The target is biotin--[biotin carboxyl-carrier protein] ligase from Eubacteriales.

Target sequence: MEKGIYNDLDKIEISQIEETLVTRSLGRRIIYYEQIDSTNTQAKRLVKEELVKGALHGALILAEEQLNGRGRLGRDWSSPKEGGIWMSFILNPKLPVSSCPMLTLVAAMAVNSAIRRVSGLASFIKWPNDIVVNGKKVCGILTEITTGRTATGDSVKTAGSTNEARSETASEQDKPDMVDINIILGIGINANRKEFPSELYAKATSLSLEKGVELNRSCLIAEICNSLEKYYEEFVRQGDLAELKAEYEEYLINKGKQVLVLKEEEEYPAIALGINEQGALLIETKEHGVETIVSGEVSVRGVLGYV

Starting minibinder sequence: MKVETLKMLFIGYDVTKFEKLDEYINDNGDTVEKYEVKGSNDGDKMNYIVWSYTTKDGKDYLKVEEVEE

All structures and binding effects here are computed predictions that only experiments could confirm.

Should the L62I variant be considered a downgrade from the starting design, our initial reference?

Result: No, it is predicted to be a lateral move. On the binder's fourth strand, Leu62 rests against target Val97. Isoleucine keeps that contact and also reaches target Ile145, without evident benefit. The reference keeps Leu62.

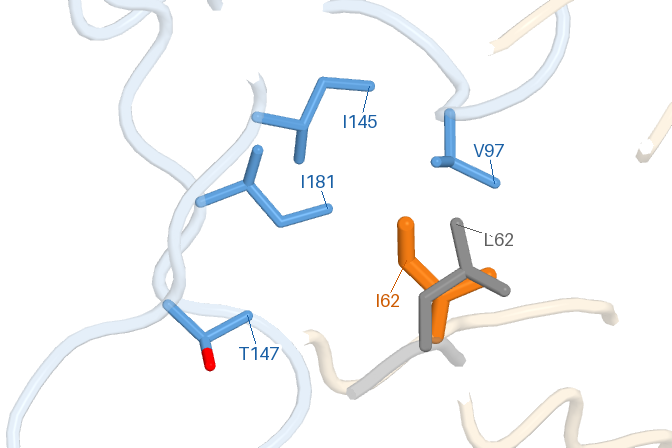
L62I beside target Val97 and Ile145, with the old side chain gray, the new one orange and target residues blue. Dashes in these pictures mark polar contacts in a single prediction; the description keeps to bonds found in a majority of the models.

Is the G12S variant likely to gain or lose affinity?

Result: It is predicted to gain affinity. Binder loop residue Gly12 makes a backbone hydrogen bond to target Ser295. In a shifted pose, serine instead bonds through its backbone to target Asn129, touches Leu142 and hydrogen-bonds to the Thr143 backbone, plausibly anchoring the loop better. This variant becomes the reference.

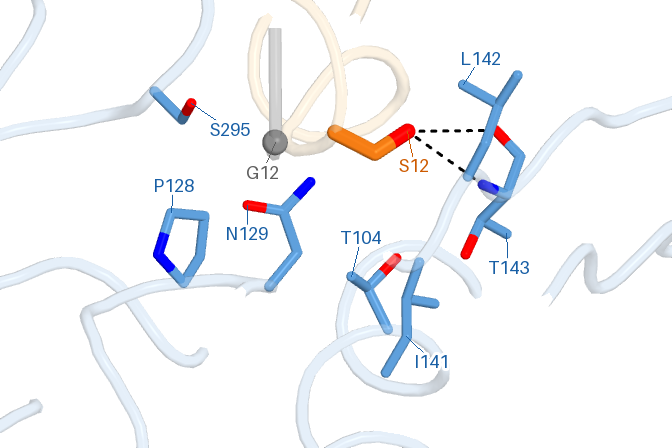
G12S among target Asn129, Leu142, Thr143 and Ser295.

What does K45R do to the strength of the complex?

Result: Nothing notable is predicted. Although the pose moves, neither positively charged side chain makes lasting contact with the target from this spot on the binder's third strand. Lys45 stays.

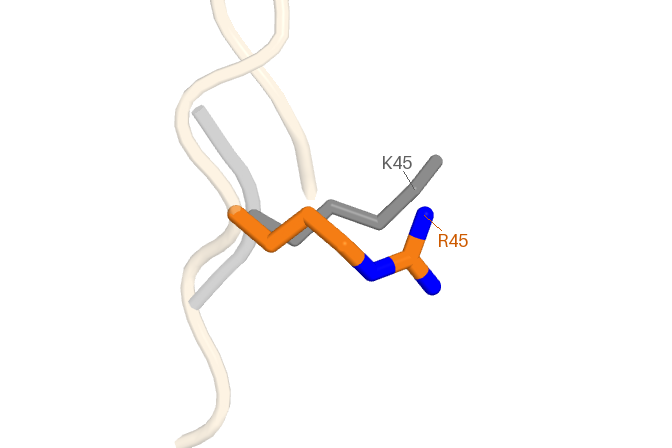
K45R, with no target residue near enough to draw.

Is S12A a downgrade from the reference?

Result: Yes, a predicted downgrade. Alanine still touches target Leu142, but the hydrogen bonds to Asn129 and Thr143 disappear, the pose changes, and binder Lys7 stops packing against target Glu297. A lone methyl group seems too little to compensate for the missing hydroxyl. Ser12 stays.

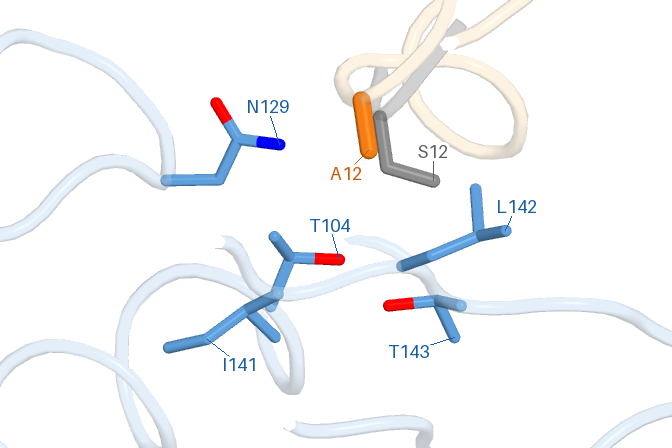
S12A near target Asn129, Leu142 and Thr143.

Would S12V be expected to gain or lose affinity?

Result: Likely neither; predicted affinity holds. Valine also gives up serine's hydrogen bonds, but lies against both Asn129 and Leu142 of the target. That extra packing may compensate where alanine cannot, even though binder Ile11 and Tyr61 lose contacts with target Ser295 and Pro176, respectively. The reference is unchanged.

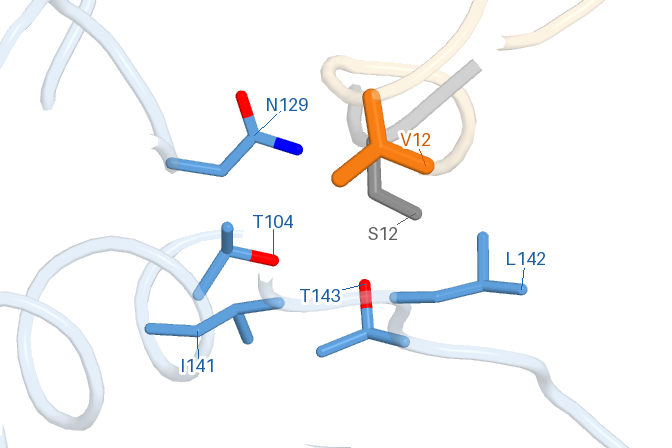
S12V beside target Asn129 and Leu142.

What do Y13E and Y61F together do to the strength of the complex?

Result: They weaken it greatly in the prediction. In the reference, binder loop residue Tyr13 touches target Leu142 and hydrogen-bonds to Glu144, while binder Tyr61, on the fourth strand, meets target Lys175 and Pro176. The variant cannot be placed reliably. Repulsion between the new glutamate and target Glu144 is plausible, but this step does not separate the mutations. Neither is kept.

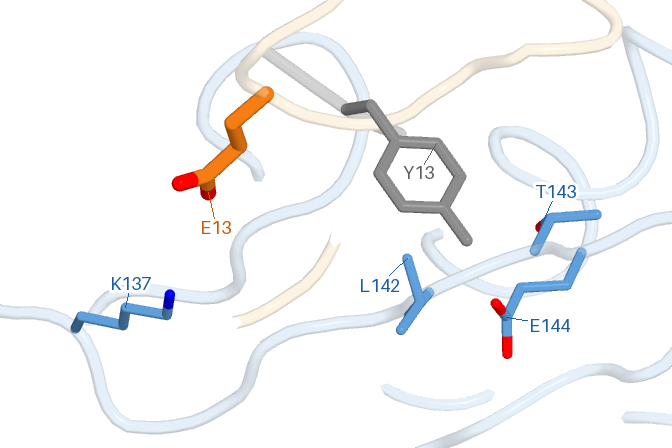
Y13E near target Lys137, Leu142 and Glu144.

Should the pair Y61F and L62F count as a downgrade?

Result: Yes, a large predicted downgrade. Binder Phe61 leaves target Lys175 and Pro176 and only grazes Val97, while binder Phe62 contacts target Val97 and Ile145. The pose shifts, and the salt bridge from binder Asp42 to target Lys137 breaks. The lost hydroxyl, the added bulk or both could be responsible, and both mutations are dropped.

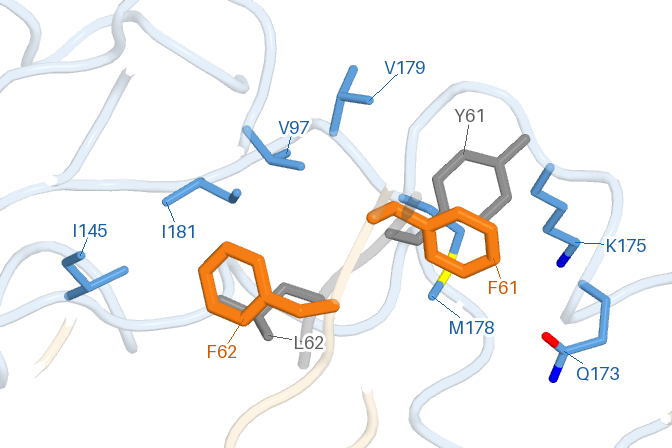
Y61F and L62F near target Val97, Ile145 and Lys175.

Is N26R likely to raise or lower affinity?

Result: Likely neither; computed affinity is about the same. Neither residue steadily engages the target from this position on the binder's first strand. A hydrogen bond from binder Asp14 to target Ser299 is lost at no apparent cost. Asn26 stays.

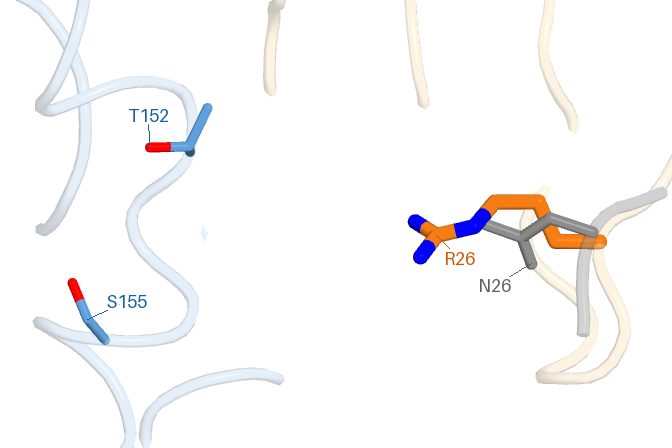
N26R with target Thr152 and Ser155.

How does I11H affect the strength of the complex?

Result: It is predicted to weaken it. Binder loop residue Ile11 nestles against target Thr104, Pro128 and Ser295. Histidine adds a hydrogen bond to Thr104 but loses Ser295, and the repositioned binder forfeits its links to target Ser299 and Lys137. A polar ring probably fits here less well than a branched hydrocarbon. Ile11 stays.

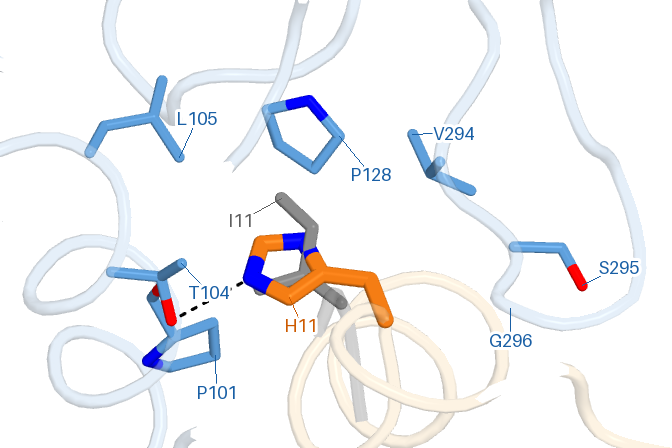
I11H among target Thr104, Pro128 and Ser295.

Is the variant carrying Y24W and V64H a downgrade?

Result: Yes, a severe one in the prediction. Binder Tyr24, on the first strand, has no stable target contact, whereas Val64, on the fourth, makes a backbone hydrogen bond to target Thr147. No dependable pose emerges for the variant. Its place at the interface makes V64H the likelier cause, though neither mutation is tested alone. The reference stands.

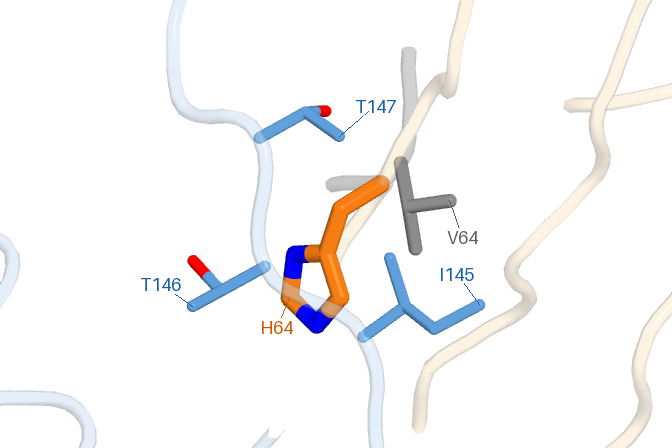
V64H laid onto the reference pose, beside target Ile145, Thr146 and Thr147.

Are L9F and N41Y together likely to gain or lose affinity?

Result: They are expected to gain affinity. In the binder's helix, Leu9 touches target Pro101 and Ile145; phenylalanine extends across this hydrophobic patch to Val97, Cys100 and Ile181. On the binder's second strand, Tyr41 retains asparagine's contact with target Leu142 and adds a hydrogen bond to the Ile141 backbone. Binder Ser12 also gains bonds to target Asn129 and Ile141. Either mutation or both may supply the benefit, and both enter the reference.

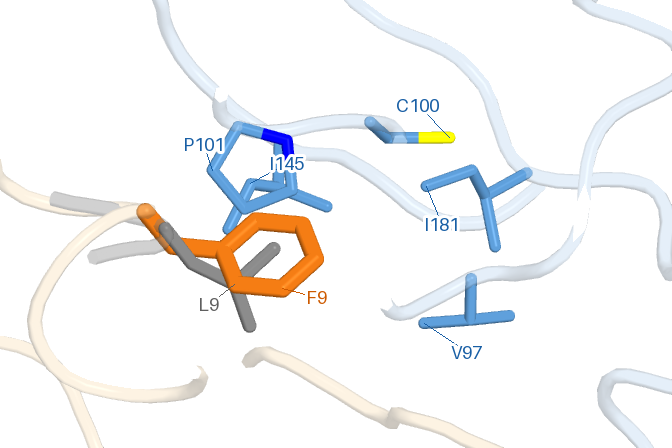
L9F among target Val97, Cys100, Pro101, Ile145 and Ile181.

What does S12F do to the strength of the complex?

Result: It sharply weakens the modelled complex. The ring contacts target Thr104, Asn129, Leu142 and Thr143, but serine's hydrogen bonds vanish. Binder Ile11 also loses target Thr104, and binder Tyr13 its bond to target Glu144. Since valine is tolerated without serine's bonds, excess bulk is the likelier problem. Ser12 stays.

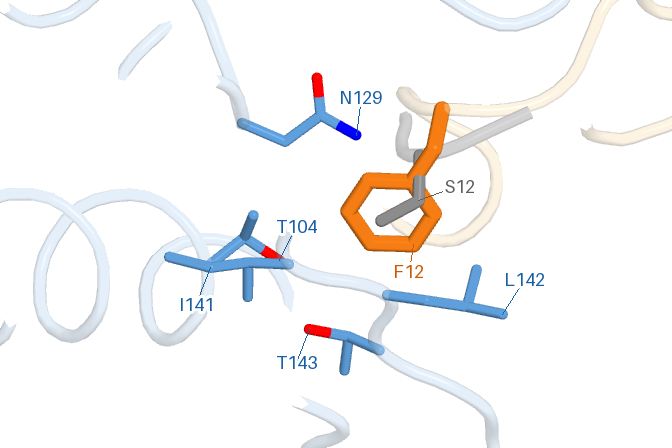
S12F among target Thr104, Asn129, Leu142 and Thr143.

Should I11P be considered a downgrade?

Result: Yes, a major predicted downgrade. Binder Ile11 now sits against target Thr104, Trp127, Pro128 and Ser295, while the proline variant has no trustworthy placement. Proline reaches less far and constrains the backbone, so it may spoil both packing and loop shape. The mutation is dropped.

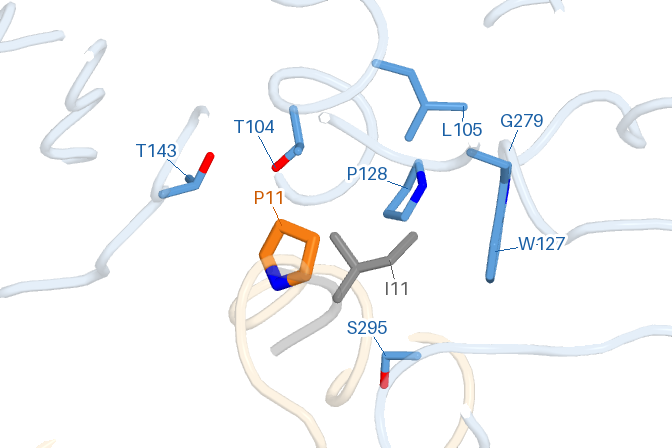
I11P laid onto the reference pose, near target Thr104, Trp127, Pro128 and Ser295.

Is combining M8V with I11S likely to raise or lower affinity?

Result: Predicted affinity falls steeply. Met8, in the binder's helix, lies against target Pro101, Gly279, Ala280 and Val294. Shortening it while making binder position 11 small and polar presumably removes much hydrophobic packing, but the variant's pose is uncertain and this step cannot apportion the loss. Neither mutation is kept.

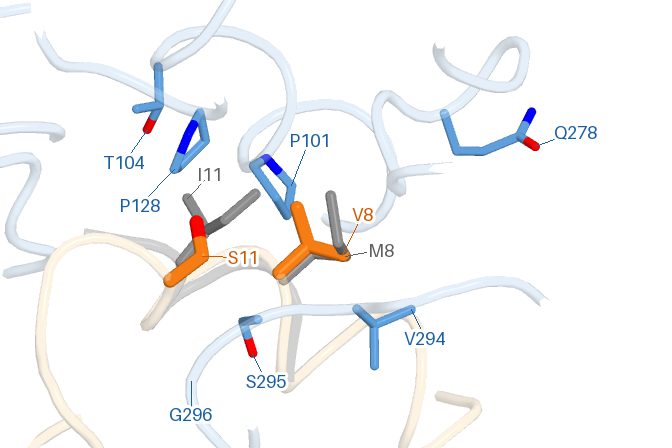
M8V and I11S laid onto the reference pose, near target Pro101, Thr104, Pro128 and Val294.

What does M8V alone do to the strength of the complex?

Result: It is predicted to weaken it greatly. Again no convincing pose emerges. Short, branched valine probably cannot reach the target surface that flexible methionine covers. M8V is thus sufficient for a large loss, leaving the effect of I11S unknown. Met8 stays.

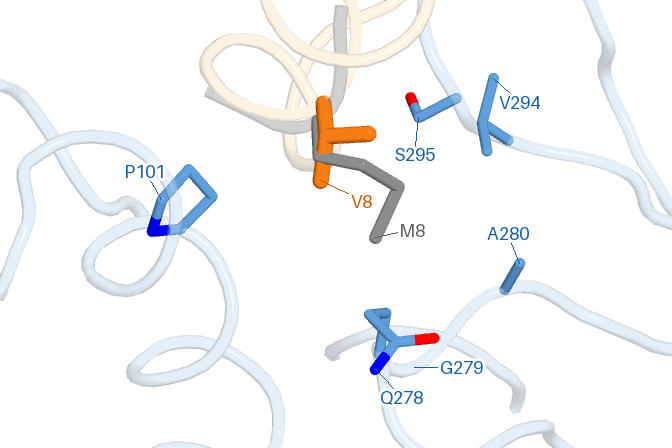
M8V among target Pro101, Gly279, Ala280 and Val294.

Should Y13M count as a downgrade from the reference?

Result: No, a predicted upgrade. Methionine keeps the contact with target Leu142 but gives up tyrosine's hydrogen bond to Glu144. Binder Ser12 rearranges against target Asn129 and loses its bond to Ile141, while binder Leu62 picks up target Val97. A flexible nonpolar side chain may suit the loop, though these exchanges do not clearly explain the gain. Met13 joins the reference.

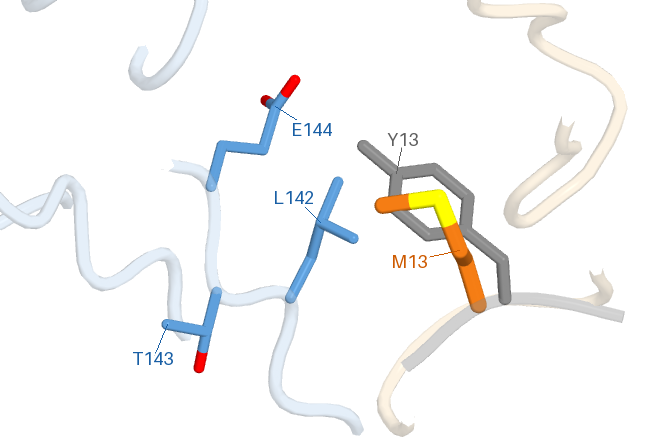
Y13M beside target Leu142, Thr143 and Glu144.

Is the L62Y variant likely to gain or lose affinity?

Result: It is predicted to lose affinity. Tyrosine meets target Ser98 in place of Val97, and the binder shifts. Despite some new contacts elsewhere, binder Thr5 loses target Ser98, and binder Phe9 loses target Cys100 and Ile145. The larger side chain appears to unsettle the helix's packing. Leu62 stays.

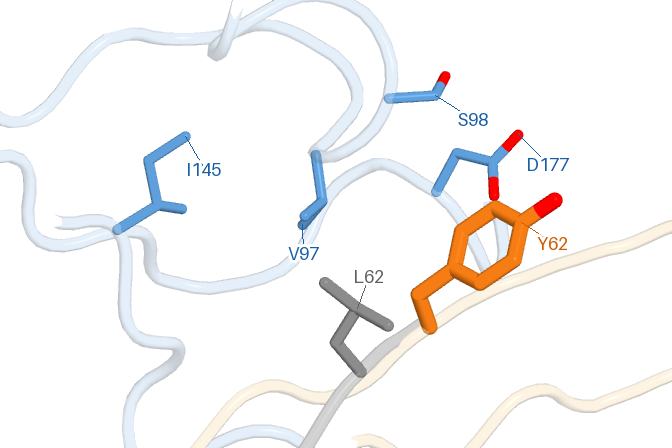
L62Y near target Val97, Ser98 and Ile145.

The best design overall carries L9F, G12S, Y13M and N41Y. It is predicted to bind far better than the start, with a confidently modelled interface.

Final sequence: MKVETLKMFFISMDVTKFEKLDEYINDNGDTVEKYEVKGSYDGDKMNYIVWSYTTKDGKDYLKVEEVEE

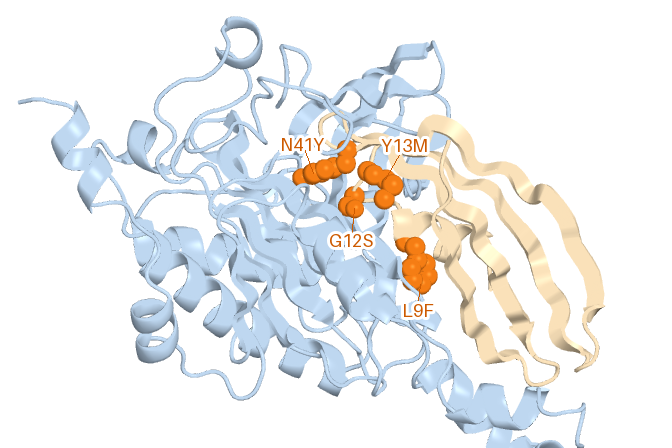
The final complex, with the target pale blue, the binder pale orange and side chains that differ from the start as orange spheres.

Against this target, the predictions favor well-fitted hydrophobic side chains on the binder's helix and the following loop. Long, flexible Met8 covers target Pro101 and Val294, and branched Ile11 fits against target Thr104, Trp127 and Pro128. Aromatic residues at binder positions 9 and 41 are favored as a pair, with phenylalanine on the patch around target Val97 and Ile145, and tyrosine bonding to the target's Ile141 backbone.

Beside target Leu142, the predictions favor methionine at binder position 13 and a compact residue at 12, either serine for hydrogen bonding or valine for packing. On the binder's fourth strand, leucine or isoleucine suits position 62, and the best design retains Tyr61 and the backbone bond from Val64 to target Thr147.

The predictions argue against valine at binder position 8, histidine or proline at 11, glycine, alanine or especially phenylalanine at 12, and tyrosine at 62. Mutations such as Y13E, Y61F, L62F and V64H fare badly in pairs, so their individual costs remain uncertain. Arginine at positions 26 or 45, which lack steady target contact, offers no predicted gain.